The starting design is a 112-residue nanobody that sits against the helices and an adjoining strand of a DUF3067 family protein from Trebouxiophyceae.

Target sequence: MEKARLRLSRTFETPSISGQELRDLIVEKWGRSYDTRLHKRGQRMYLQIMWKFLEQRSFHLNENEYQAQLDAVAEYLTLWRVGPTVRAAIRSAPPRGPGYTGGGGARAVSIPLDVQVDGARSGEWDSF

Starting nanobody: EVQLVESGGGLVQAGGSLRLSCVASGIDISNSMMAWYRQPPGNERDWVATILDGYAIYADSVKGRFTVSRDNAKNTLYLQMNSLEPEDTATYYCWDYFHPIWGQGTLVTVSS

Modelled complex:
């Protein structure tokens, strides 16, 4: 009984996100398998959805390499228990995705993450 | 120009240890998401480990045996491999997810 109740609770509130789910969210929202990166600025971590994408002929990774990178990004998101944050942010983002600006620059979609990076907090994060 | 140069491979007996090095130039690895991959003979490249901002994650097959680290002053990524098994035989590559380019790799051969 206890294990079944815990499994059900974790299913409804799971902080985990797979690389495949992350890809599906991005493609459903913006139509392309956009590149991603994790970027720390000051004390805050960001998930950035970059303007280059797998479906470009010039993209620097093949399918398997892209998926492996995305799986690694998703494992960090799971470690930090920010899966729900990322789901909500992508679903609520404007329909215009990453792209080039008119001045020769480019724009990523940046999702701020609430990350506690010291190891002493990992148990606290597990309660999400 | 960005370059990653792997070294430290060789022939080792099962149960032995090796430390691989990846010296980067043209980029600063201190804030990068870096990884080790390996390509067994005749197979596709497999992920081994990733390090970002003091956090490391590992493939299940190497957990507890391999440790990734870096020395920012030397712009160098390391892979410490302990308790080596014949299944660890592969060419090992380092990788920067933010400036993705492959080097030549370094061959590790683990004999029975």

Numbering runs sequentially along each chain, without an antibody scheme. The binder's M33 in CDR1 and T50, L52, Y55 and I57 in CDR2 gather around target Y76. In CDR3, W95 and P100 meet the target's H60–L61 loop, Y97 rests on target Q69, and F98 lies against target R37 and L38. Every structure and binding outcome here comes from prediction, with nothing measured.

The first design carries D53W and Y55V in CDR2, and its predicted affinity rises above that of the start. Binder D53 forms a salt bridge with target K40, whereas tryptophan spreads across target L38, H39, K40, M45, W80, W125 and F128. Valine gives up the tyrosine's contacts with target L79, V117 and D118 but keeps the backbone hydrogen bond to target Y76, and the pose shifts. Burying a largely nonpolar patch plausibly repays these losses, though neither substitution is isolated. This becomes the parent sequence, on which designs are built until one surpasses it.

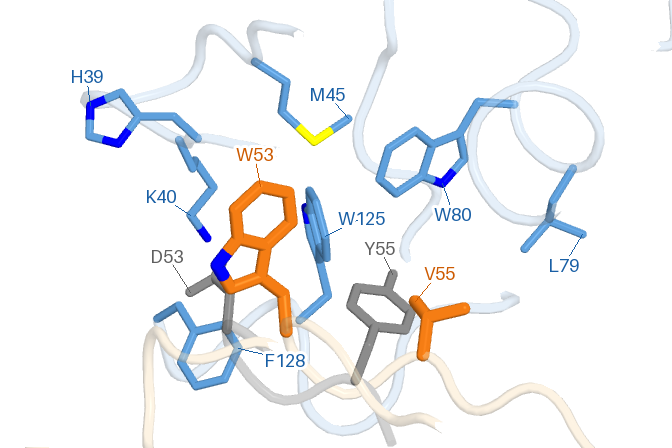
D53W and Y55V near target K40, M45, L79 and W80, with old side chains gray, new ones orange and target residues blue. Dashes in these pictures mark polar contacts in a single prediction; a bond that most other predictions lack is treated as absent in the text.

For I57H, the computed result is a large loss of binding relative to the parent sequence. Isoleucine lies against target E75 and Y76, while the histidine design cannot be placed reliably. A rigid polar ring may fit this helix face poorly.

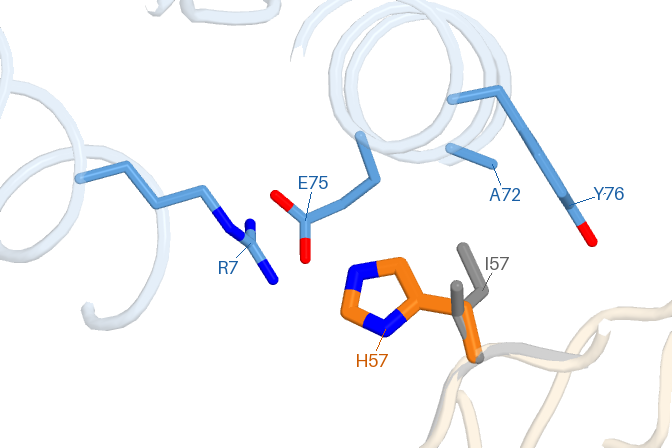
I57H overlaid on the parent's pose, beside target A72, E75 and Y76.

Binding-wise, the design with G54A, Y58T and Y97L is predicted to be impaired. Binder position 54 only grazes the target's tail, and 58 makes no lasting contact either way. Leucine at 97 trades packing on target Q69 for packing on A68 and a backbone hydrogen bond to Q69. The pose moves and binder W95 also reaches target A68, so the contacts offer no clear reason for the decline.

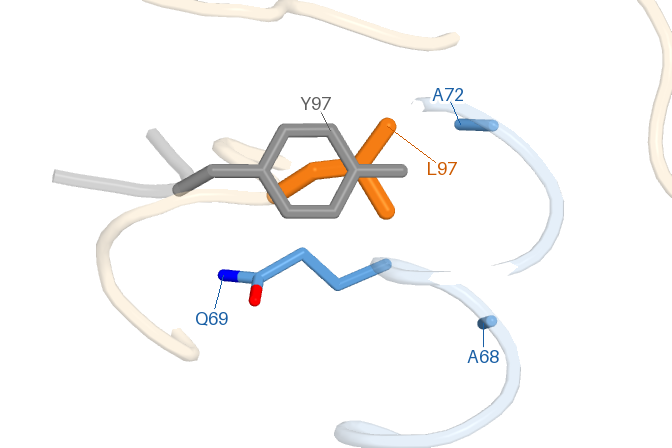
Y97L with target A68, Q69 and A72.

With V55S, I57P and F98L, expected affinity sinks far below that of the parent sequence. The original residues touch target E75, Y76 and R37, and no dependable complex emerges after the changes. Proline removes a backbone NH and could distort CDR2, but the other substitutions may contribute.

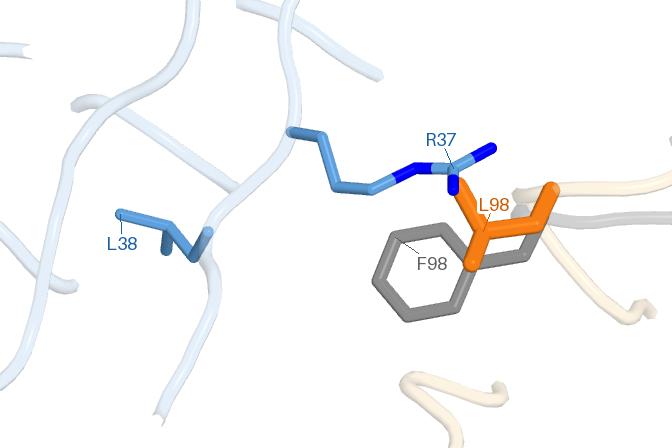
F98L superimposed on the parent's pose, near target R37 and L38.

Pairing Y97F with P100L gives a loss in modelled binding. Phenylalanine still leans on target Q69, while leucine keeps the proline's contact with target H60 but loses L61. Either the missing hydroxyl or a looser fit against the target loop could be responsible.

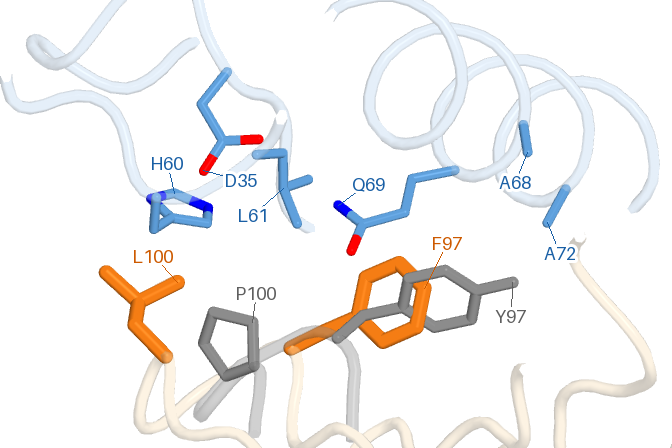
Y97F and P100L among target H60, L61 and Q69.

Binding is also predicted to be impaired by V55Q. The backbone hydrogen bond to target Y76 survives, but valine's packing on that residue gives way to a hydrogen bond with target W80 in a shifted pose. A new hydrogen bond need not help, since a polar group must shed water to make it.

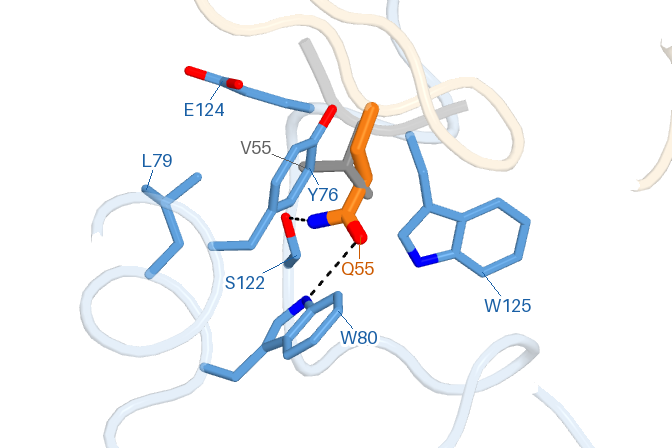
V55Q beside target Y76, L79 and W80.

The F98T design's computed affinity stays about level with the parent sequence. Phenylalanine rests on target R37, which threonine hardly reaches, so the ring's packing seems to add little in this setting. The parent keeps F98.

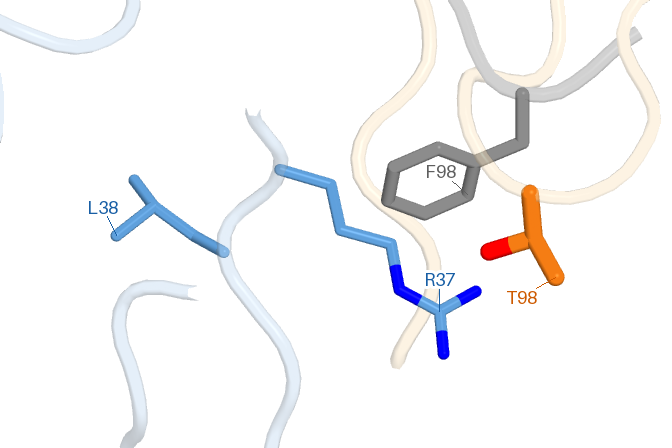
F98T next to target R37 and L38.

When Y97F and F98L are examined together, the result is a predicted loss of binding. The two positions still meet target Q69 and R37, respectively, and binder W47 gains target A68 as the pose shifts. These contacts do not explain the loss. Both designs containing Y97F decline, which casts suspicion on that substitution without isolating it.

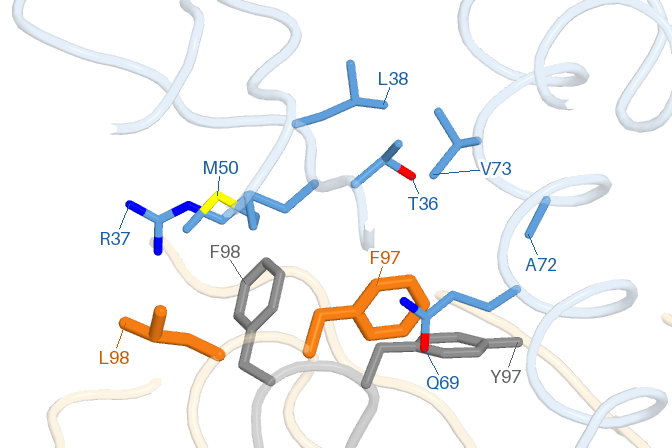
Y97F and F98L with target R37, L38, Q69 and A72.

In binding terms, the S30K, W53P and P100I design is predicted to be severely impaired. In the parent, binder S30 brushes target F128, W53 covers the patch around target M45 and W80, and P100 meets target H60 and L61. The variant has no trustworthy placement. Losing the broad tryptophan surface is one likely contributor.

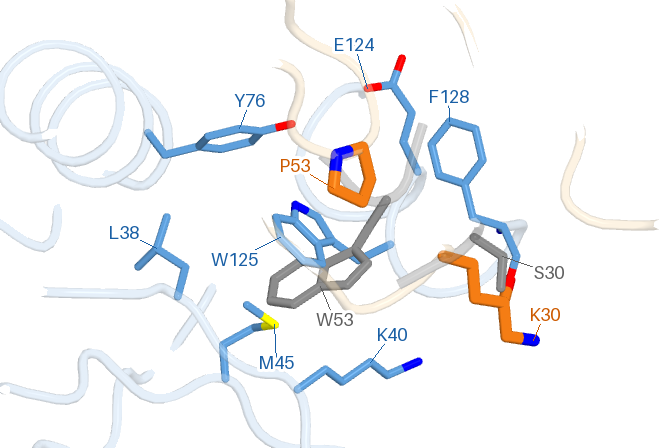
W53P and S30K near target K40, M45, W125 and F128.

With I57N, predicted affinity rises above that of the parent sequence. Asparagine only skims target E75 and Y76, where isoleucine packs. Elsewhere, binder Y97 gains a backbone hydrogen bond to target Q69 and binder F98 settles against the same residue. The benefit may therefore be indirect, through better seating of CDR3. I57N joins the parent sequence.

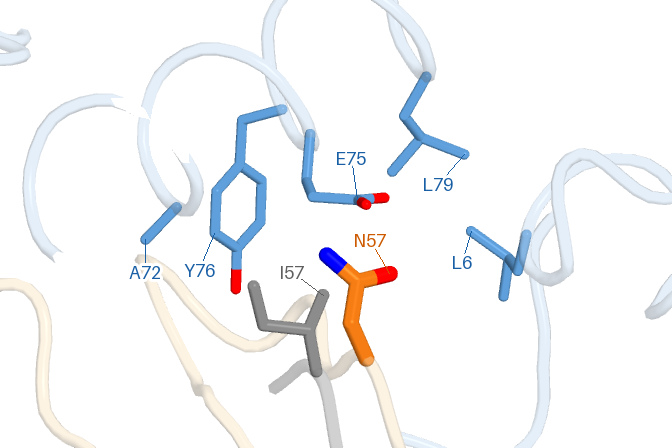
I57N alongside target A72, E75, Y76 and L79.

For W53F with P100S, the modelled result is a steep loss of binding. The parent's tryptophan spans target L38, H39, K40, M45 and W80, and its proline touches target H60 and L61. Both replacements offer less nonpolar surface, perhaps weakening two separate footholds, and no reliable pose is found.

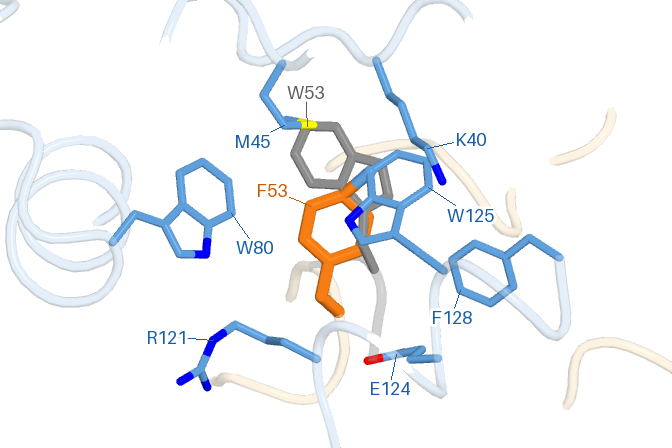
W53F amid target K40, M45, W80 and W125.

Binding-wise, W53D alone is expected to be heavily impaired. It restores the starting aspartate, yet the complex no longer takes a definite arrangement. This single substitution suggests that the parent depends on the tryptophan's packing around target M45 and W80, and that a possible charge pair with target K40 cannot replace it here.

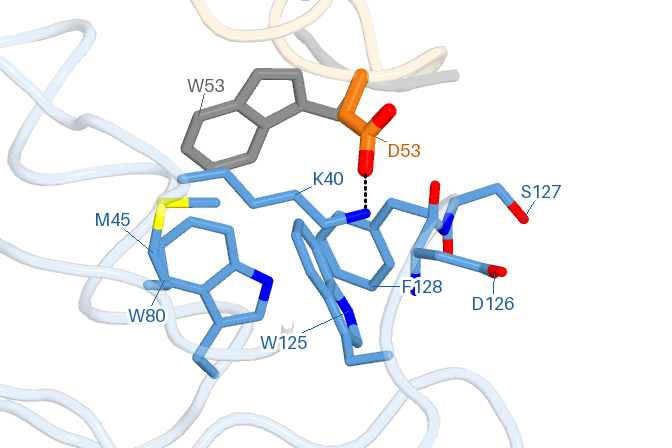
W53D facing target K40, M45 and W80.

The computed affinity of the T50I and P100L design sinks far below that of the parent sequence. Binder T50 sits against target Y76 and binder P100 against target H60 and L61, but the variant's contacts are too uncertain to read. A bulkier residue might crowd target Y76, although P100L also appears in an earlier losing design.

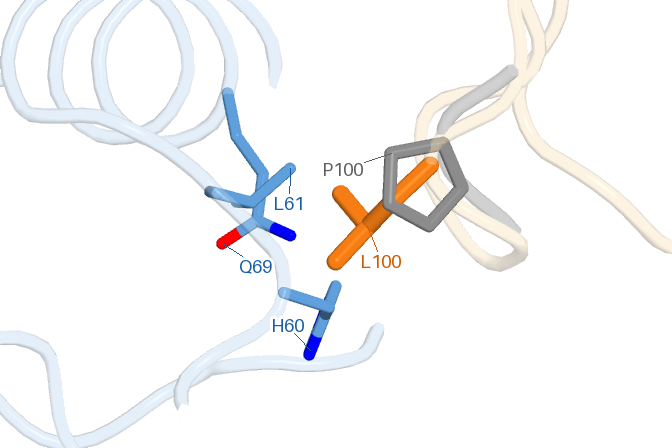
P100L laid over the parent's pose, with target H60, L61 and Q69.

Combining L52I, V55F and Y97K yields a large predicted loss of binding. Binder L52 and V55 both pack against target Y76 and make backbone hydrogen bonds with it, while binder Y97 lies along target A68, Q69 and A72. New branching, bulk and charge arrive together, and without a credible pose their effects cannot be separated.

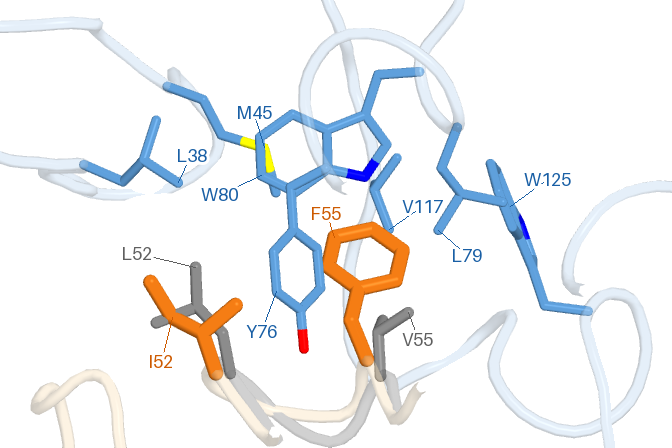
V55F and L52I placed on the parent's pose, near target L38, Y76 and W80.

With N31D, N57L and Y97N, binding is predicted to be greatly improved. Binder position 31, previously without steady contact, now forms a salt bridge with target K40. Leucine at 57 lies along target A72, E75 and Y76, a good nonpolar match for that helix face. Asparagine at 97 exchanges the tyrosine's helix packing for hydrogen bonds to target Q69 and the target T36 backbone, plus contact with target R37.

As the pose shifts, binder framework residues Y37 and R45 engage target E65, the arginine through a salt bridge. Binder M33 lets go of target A72, and binder W53 of target L38 and H39. The new polar links plausibly outweigh these losses, but no single substitution can take the credit. All three enter the parent sequence.

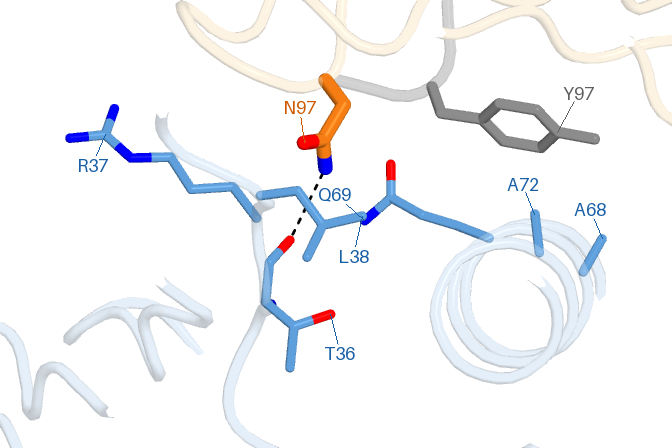
Y97N with target T36, R37 and Q69.

With W53D, V55Y and P100S, expected affinity stays roughly level with the parent sequence. In a shifted pose, aspartate replaces tryptophan's packing with a salt bridge to target K40, tyrosine reaches target L79, and serine only grazes target D35 and H60. W53D is thus tolerated here, despite its earlier cost. Perhaps its original partner, binder Y55, compensates, or the newer contacts reduce dependence on position 53. The parent stays as it is.

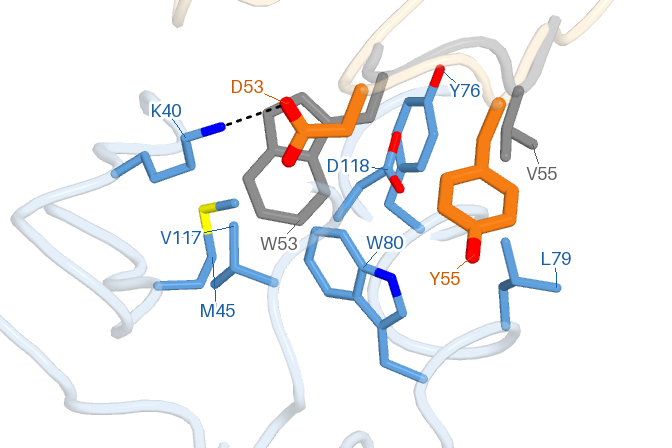
W53D and V55Y around target K40, Y76, L79 and W80.

For W95F, the computed result is approximate parity in binding with the parent sequence. Phenylalanine preserves the packing on target H60 and L61 but lacks tryptophan's hydrogen bond to target Q69, suggesting that this bond is dispensable. The parent retains W95.

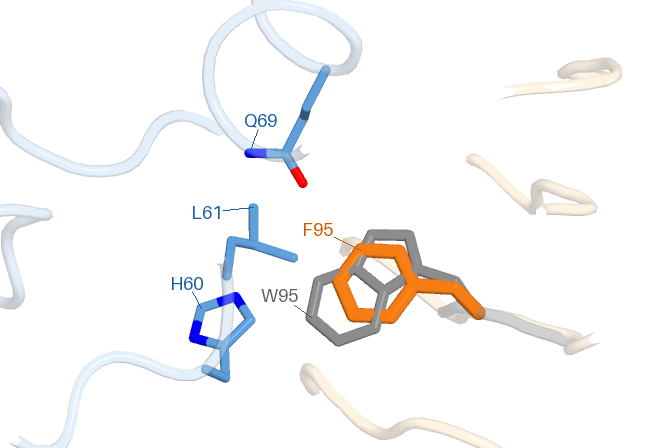
W95F beside target H60, L61 and Q69.

Binding-wise, A56V is predicted to be essentially unchanged. Alanine scarcely reaches target Y76, and valine has no persistent contact. Binder M33 gains target Q69 and binder T50 a backbone hydrogen bond to target Y76, while binder V55 loses target W125. These adjustments may cancel, and the substitution is not kept.

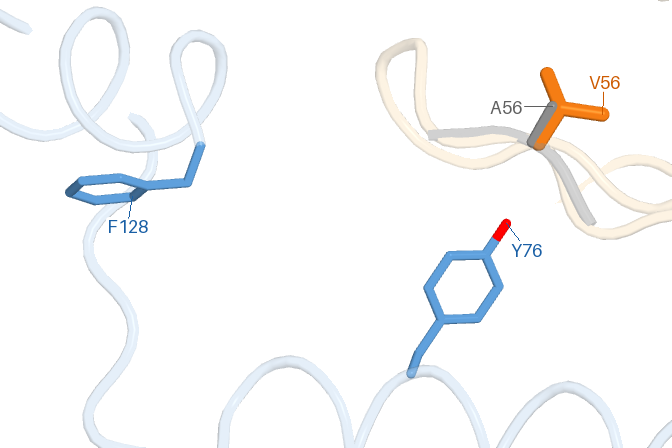
A56V with target Y76 and F128.

The best design overall carries N31D, D53W, Y55V, I57L and Y97N relative to the start. It is predicted to bind far better than the starting nanobody, and its interface is modelled with confidence.

Final sequence: EVQLVESGGGLVQAGGSLRLSCVASGIDISDSMMAWYRQPPGNERDWVATILWGVALYADSVKGRFTVSRDNAKNTLYLQMNSLEPEDTATYYCWDNFHPIWGQGTLVTVSS

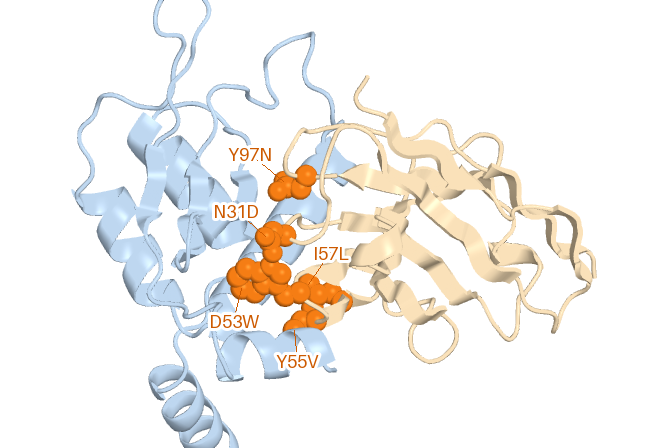
The whole final complex, with the target pale blue, the binder pale orange and side chains that differ from the start as orange spheres.

The predictions favor a binder that surrounds target Y76 with mostly nonpolar side chains of moderate size: M33, T50, L52, V55 and L57. Position 57 is not simply a hydrophobic site, since asparagine outperforms isoleucine there while histidine does much worse. Tryptophan at binder 53 suits the patch around target M45 and W80, although aspartate holds level in the final background when accompanied by Y55 and S100.

Around this core, the favored design pairs an acid at binder 31 with target K40, binder R45 with target E65, and a small amide at binder 97 with target T36 and Q69. Either tryptophan or phenylalanine at binder 95 covers the target's H60–L61 loop, and binder positions 56 and 98 show some tolerance. The predictions argue against histidine at 57, glutamine at 55 and removing W53 without support elsewhere. Prolines in CDR2, phenylalanine at 97 and larger aliphatic residues at 100 also merit caution, though they appear only in combination with other substitutions.